Edits to a nanobody against a YlxR domain-containing protein

The target was a YlxR domain-containing protein from Microbacteriaceae, and the sequence used may represent just one domain of it.

Target sequence: MELHRPGVSSCRVVTIRTCLGCRARTEPAHLVRIAARDGQAVIDPDRRLPGRGAWVHPTQRCVERAMRALPRALRQRHLDASPIERWALDGLDPSPDRRNERHMDN

Starting nanobody (VHH): QVQLVESGGGLVQAGGSLRLSCAASGIGDSLLRIGWYRQAPGKERELVAGISNIFGPTYYADSVKGRFTISRDNAKNTVYLQMNSLKPEDTAVYYCAAHDILRRSLLYWGQGTQVTVSS

A model of the two together, with the target as the first chain:
Amino acid sequence: MELHRPGVSSCRVVTIRTCLGCRARTEPAHLVRIAARDGQAVIDPDRRLPGRGAWVHPTQRCVERAMRALPRALRQRHLDASPIERWALDGLDPSPDRRNERHMDN
Amino acid sequence: QVQLVESGGGLVQAGGSLRLSCAASGIGDSLLRIGWYRQAPGKERELVAGISNIFGPTYYADSVKGRFTISRDNAKNTVYLQMNSLKPEDTAVYYCAAHDILRRSLLYWGQGTQVTVSS
Repeated sequence: MELHRPGVSSCRVVTIRTCLGCRARTEPAHLVRIAARDGQAVIDPDRRLPGRGAWVHPTQRCVERAMRALPRALRQRHLDASPIERWALDGLDPSPDRRNERHMDN
Repeated sequence: QVQLVESGGGLVQAGGSLRLSCAASGIGDSLLRIGWYRQAPGKERELVAGISNIFGPTYYADSVKGRFTISRDNAKNTVYLQMNSLKPEDTAVYYCAAHDILRRSLLYWGQGTQVTVSS
């Protein structure tokens, strides 16, 4: 249930996150959230996992730098990053001949 | 604009070797997963091997484990498939494809390169 109060103007707050890789401050829409769960680092694409998160640009340079800083950023002395590495290979489509994909350029 | 160009295909006798290359251009600093796929006549295209441009783990289909090796040279934006101990059933058109790691969308396919293994 949403409460609405006529005649009250609201100030919009733009959420800003710092990329763990390059330290740039930007809107969360440009970043990927990584969370710690049971000592493991996991990609959180829906931003719904509880707890402390780290934010990173989805680029080679930023991810490489961020991976080294994750244990400190997530306050995990021993952090297993293999879920992120497996995520990088998961989703290879076992049926890659779905021709209706939009951007199949040669 | 992203382009993928395969090379290294050809005709080889059973037991021989070939090395395929997939050269990518226009990718900038993107996080990509490169997969090698193959399609034999009358069959569906199947994933053979995969590697990301950021992490070390690799993937191989059971049919090629121990015979094929995928590797990368990020300075050249190139992924290689070393194919050893080739069999006639490896005959196919081989394609590379680049996928966005974090968005899981298929981005681009190469044109394909023919590999023919004679008995």

The site comprised two helical stretches of the target, around Q60–M67 and I84–L89, with adjoining loops and nearby strand residues. Both chains were numbered sequentially, without an antibody numbering scheme. Residues belong to the nanobody unless marked as the target's. All structures and changes in binding were computed from modelled interfaces, and none was measured.

The first design, L31A+L102F+L107V, ranked higher than the starting nanobody. In CDR3, L102 had touched target V32 and P58, and F102 reached target V63 and W87 as well. In CDR1, L31 had met target P58, T59, Q60 and V63, whereas A31 kept only T59. Position 107 made no steady contact before or after. The aromatic ring plausibly filled the hydrophobic patch better, although the edits were not tested separately. All three were carried forward.

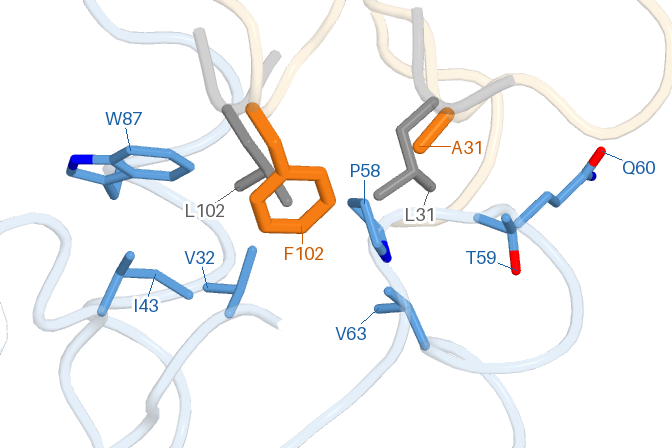
L102F and L31A near target V32, P58, T59, V63 and W87, with old side chains in gray, new ones in orange and target residues in blue. Here and below, any dashes link polar atoms that lie close in one sampled model; the text counts only contacts that most of the models share.

With F55K+P57H in CDR2, predicted affinity fell sharply, and no reliable binding pose emerged. F55 had lain against target V63, M67, I84, E85 and A88, and P57 against target E85. A charged lysine probably suited that largely nonpolar surface poorly, though the loss of proline may also have mattered.

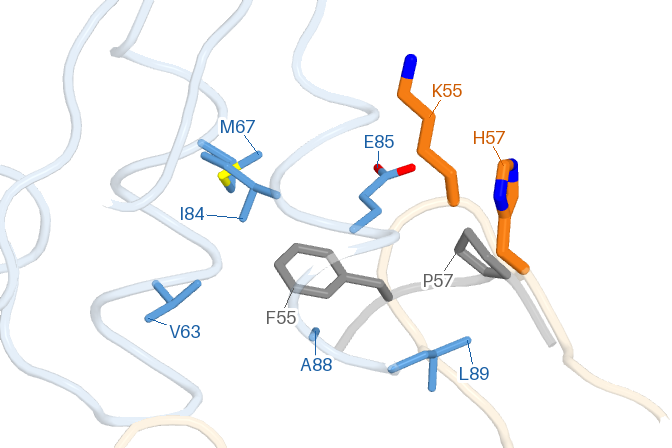
F55K and P57H laid onto the earlier design's pose, near target M67, I84, E85 and A88.

G35S+F102G+R104K was strongly disfavored by the calculation, which could not place the nanobody with confidence. G35 had made no steady contact, but F102 had covered the hydrophobic patch, and R104 had hydrogen-bonded to the backbone of target W87 and D90. Glycine removed the ring, and lysine offered fewer hydrogen-bond donors than arginine, so either could have contributed.

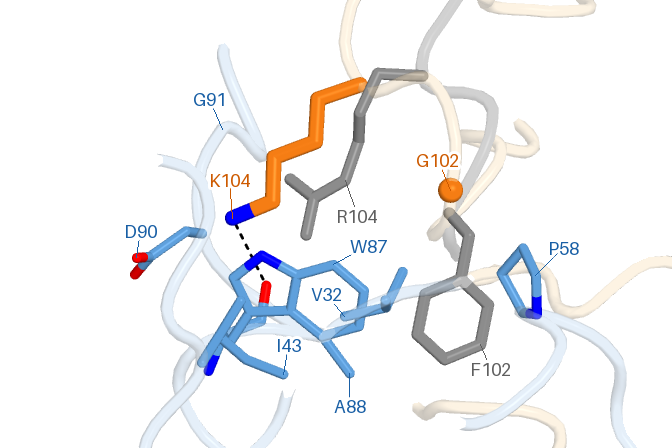
R104K and F102G near target V32, P58, W87 and D90.

D29I+P57K was expected to be a much weaker binder, and its pose was uncertain. In CDR1, D29 had hydrogen-bonded to target T59 and the backbone of target Q60 and R61. Isoleucine has no polar side chain to offer there. Lysine might have paired with target E85, but any such benefit was not evident in this combination.

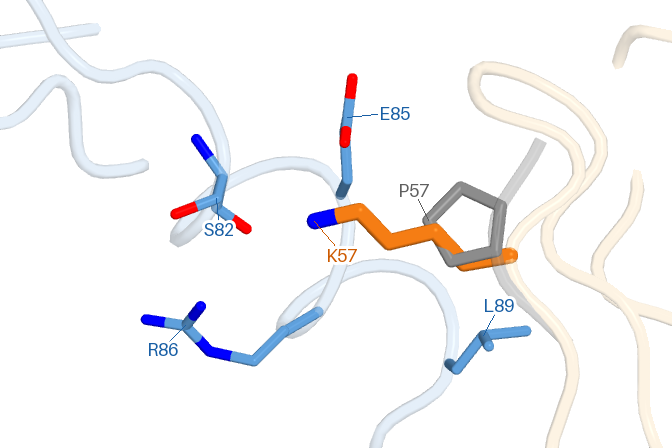
P57K laid onto the earlier design's pose, near target S82, E85, R86 and L89.

The design carrying D29Q+S52G+T58I ranked far lower and also lacked a dependable pose. S52 and T58 in CDR2 had only grazed target L89. Glutamine is longer than aspartate and uncharged, which may have upset the hydrogen bonds around target T59, although glycine at 52 could also have loosened CDR2.

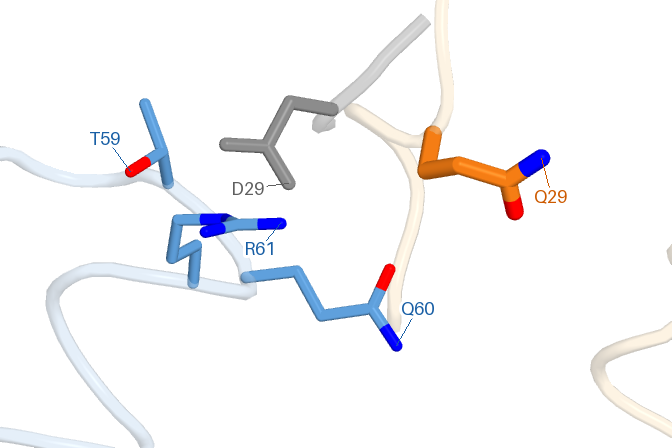
D29Q laid onto the earlier design's pose, near target T59, Q60 and R61.

P57S alone was predicted to diminish binding. Serine formed a hydrogen bond with target E85, against which proline had simply rested. However, R33 lost its bond to the backbone of target A88, and F55 lost contact with target V63. The rigidity of proline may have held CDR2 in a shape worth more than the new bond.

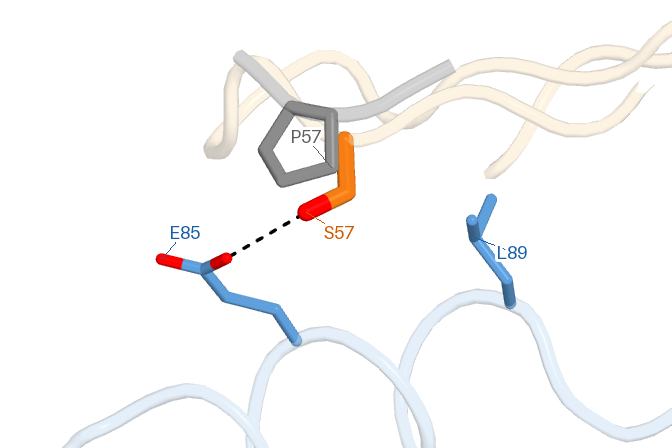
P57S near target E85 and L89.

I51V left predicted affinity essentially unchanged. This CDR2 residue brushed target L89 as isoleucine, and target L89 and L92 as valine, while R33 lost its bond to the backbone of target D90. So peripheral a position seemed to tolerate a smaller side chain. The edit was not kept at this point.

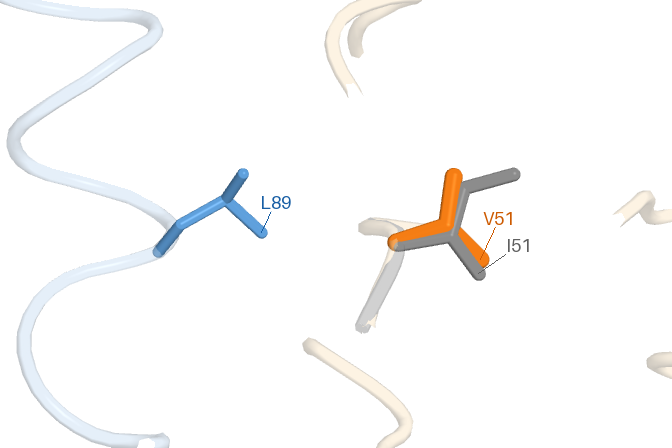
I51V near target L89, with the old binder laid onto the new pose.

For G35W, the calculation gave a far lower ranking. Glycine had made no steady contact, and tryptophan only skimmed target L89, G91 and L92 while the pose shifted. R33 and framework L47 both lost target L92, and R104 lost its bond to target D90. The bulky ring probably crowded this target loop away from its partners.

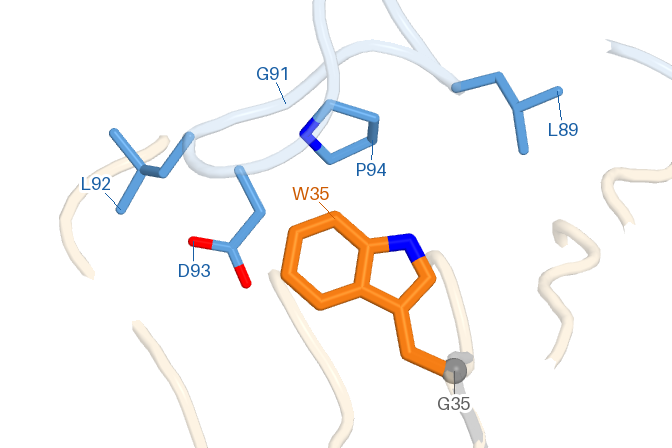
G35W near target L89, G91 and L92, with the old binder laid onto the new pose.

D29E+R33Y was disfavored relative to the best design so far. E29 kept the backbone-to-backbone bond with target Q60 but lost the hydrogen bonds to target T59 and R61. In CDR1, R33 had bonded to the backbone of target A88 and D90, whereas Y33 merely rested against target L89 and L92. R104 also lost its bond to target D90. New bonds from framework Y37 and Q39 to target D93 and D97, respectively, apparently did not compensate.

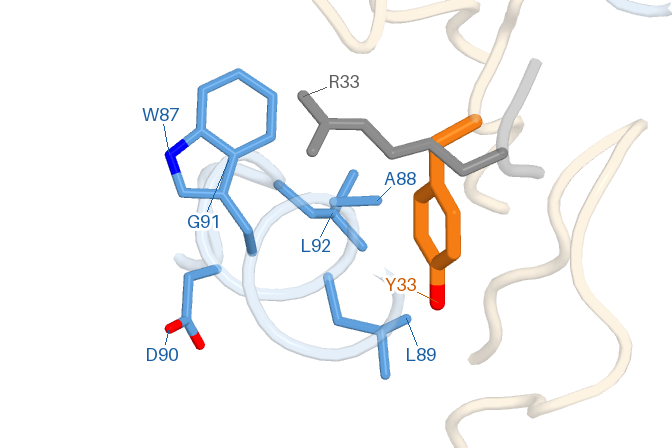
R33Y near target A88, L89, D90 and L92.

T58W+H99S+F102A brought a steep fall in predicted affinity, with no trustworthy pose. T58 had lain at the edge of target L89, and H99 in CDR3 had touched target L92. Alanine could hardly span the patch covered by F102, a plausible cause that could not be separated from the other edits.

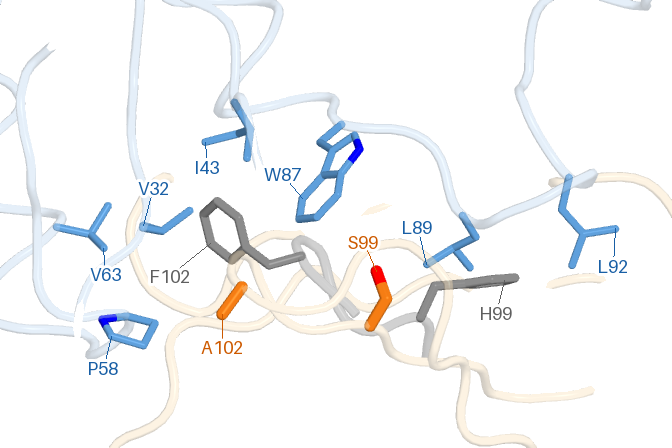
F102A and H99S near target V32, P58, V63, W87 and L92.

P57I+F102L likewise ranked far lower, and its placement remained unresolved. It gave up both the proline beside target E85 and the ring that reached target V63 and W87. Leucine at 102 had been compatible with a defined pose in the starting nanobody, but there it had been accompanied by P57 and the larger L31.

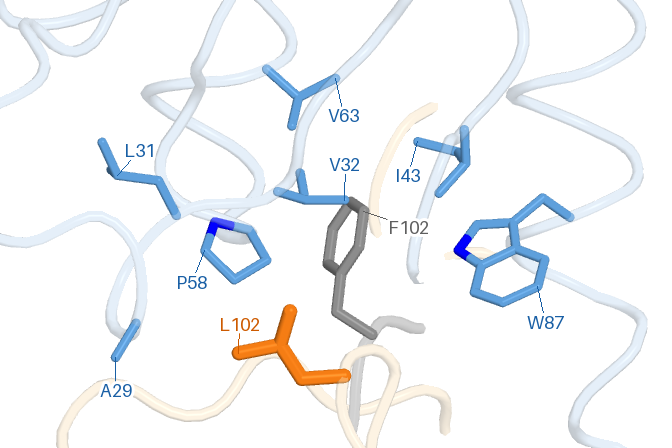
F102L near target V32, P58, V63 and W87.

R104Y was expected to give a weaker binder. Tyrosine stayed against target W87 but made neither of the hydrogen bonds that arginine had formed with the backbone of target W87 and D90. This single edit suggested that the position needed hydrogen-bond donors suited to backbone carbonyls, beyond bulk alone.

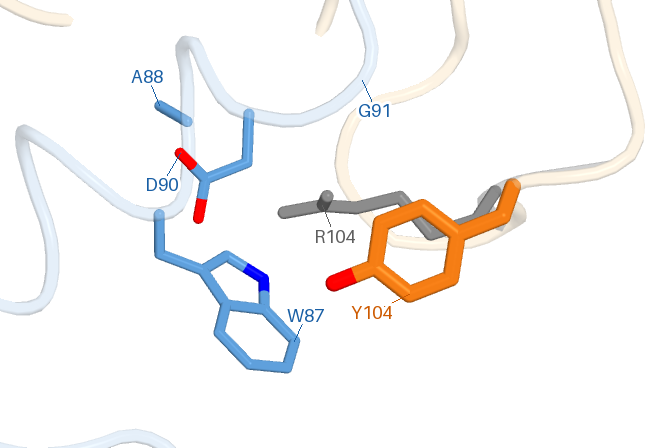
R104Y near target W87 and D90.

I51V+I101L was predicted to boost binding. Position 51 still only brushed target L89, and L101 in CDR3 touched target W87 and A88 just as isoleucine had, while F55 lost target V63. The contacts did not explain the gain. Because I51V alone had been neutral, leucine was the likelier source, perhaps through a better fit against the helix. This became the best design so far.

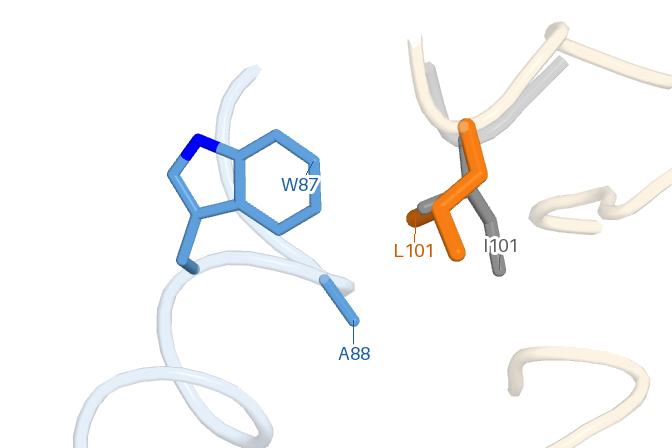
I101L near target W87 and A88.

On that background, P57L was strongly disfavored. Leucine retained the contact with target E85 and added target L89, so lost contacts did not account for the result. Together with P57S, it suggested that proline mattered for the conformation of the loop.

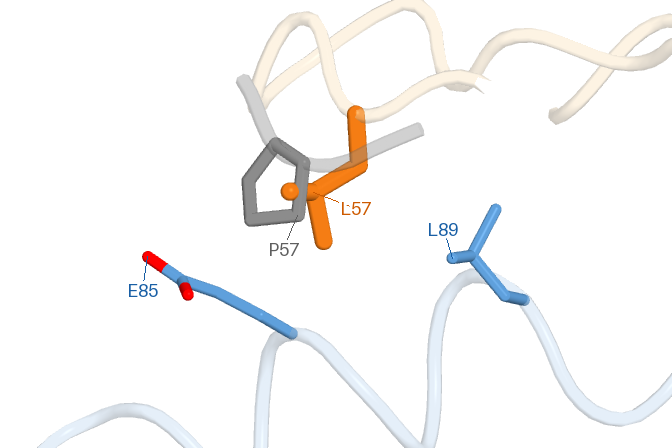
P57L near target E85 and L89.

Predicted affinity rose with H99Q. Histidine had touched target L92, whereas glutamine made no steady target contact. Elsewhere, R33 gained a hydrogen bond to the backbone of target G91, and D29 regained one to target T59. The benefit was probably indirect, with the flexible glutamine perhaps letting R33 settle against the target loop. The edit was carried forward.

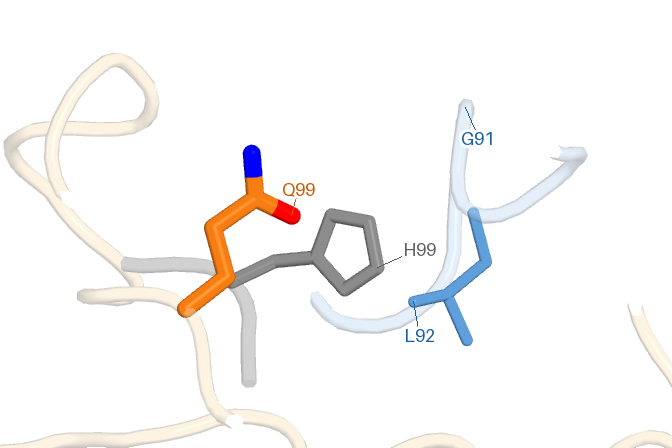
H99Q near target G91 and L92.

L101V ranked lower than the best design so far. Valine still met target W87 and A88, but R33 lost its bond to target G91, and N53 in CDR2 no longer rested against target Q60. Valine and isoleucine both branch close to the backbone, so the later branching of leucine may have suited this spot better.

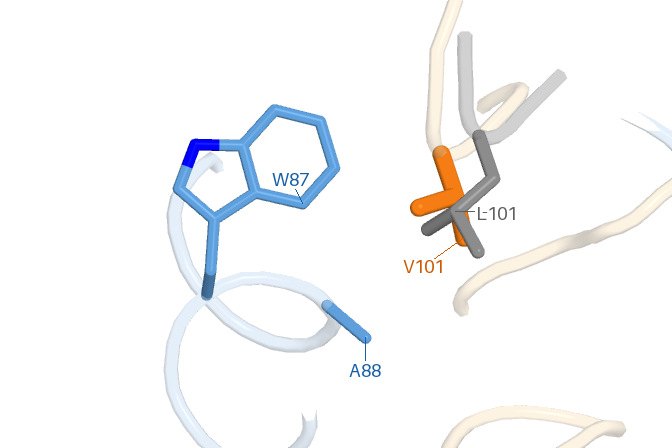
L101V near target W87 and A88.

L101I+F102L, which restored two starting residues, was expected to be a far weaker binder. I101 touched target A88 and formed a backbone hydrogen bond with target W87. L102 kept target V32 and P58 and added I43, but lost V63 and W87. S30, A31 and R33 gained hydrogen bonds, while those from D29 to target T59, R33 to target G91 and N53 to target Q60 disappeared. The result was consistent with a preference for L101 and F102, without showing the share of each.

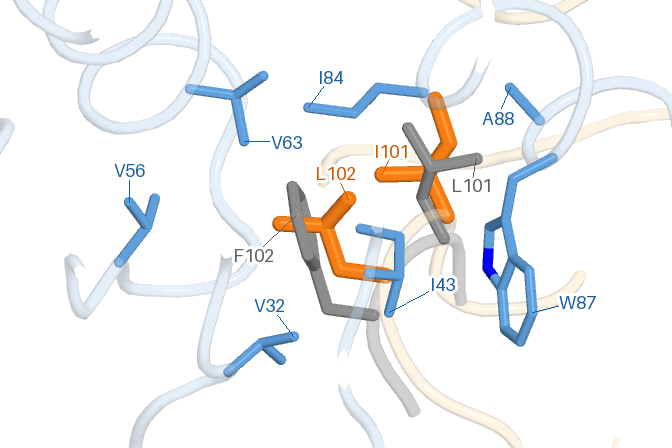
F102L and L101I near target V32, I43, V63, W87 and A88, with the old binder laid onto the new pose.

The best design overall carried L31A+I51V+H99Q+I101L+L102F+L107V. It ranked far higher than the starting nanobody, and its interface was predicted with confidence.

Final nanobody: QVQLVESGGGLVQAGGSLRLSCAASGIGDSALRIGWYRQAPGKERELVAGVSNIFGPTYYADSVKGRFTISRDNAKNTVYLQMNSLKPEDTAVYYCAAQDLFRRSLVYWGQGTQVTVSS

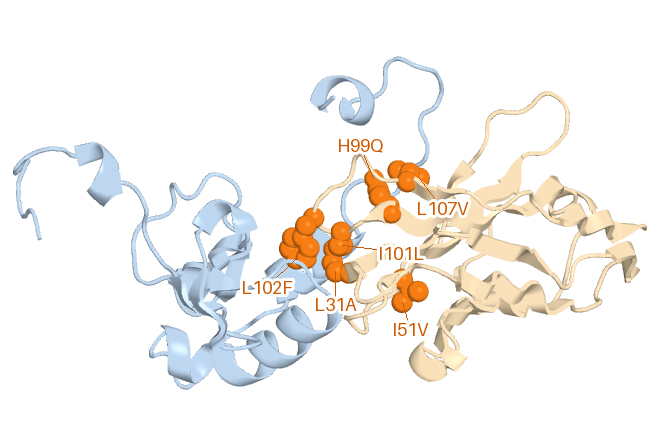
The whole final complex, with the target in pale blue, the nanobody in pale orange and side chains that differ from the start as orange spheres.

Overall, the predictions favored hydrophobic side chains at the center of the interface: F102 against target V32, P58, V63 and W87, L101 against target W87 and A88, and F55 against target M67, I84 and A88. Around them, they favored polar groups that engaged the target backbone, with the short, acidic D29 at target T59–R61 and the arginines R33 and R104 along target W87–G91. The evidence for positions 29, 33, 55 and 102 came only from combined edits. The predictions also favored proline at 57 and glutamine over histidine at 99. They argued against bulk at 35, valine at 101, tyrosine in place of either arginine, and giving up P57 for an extra contact.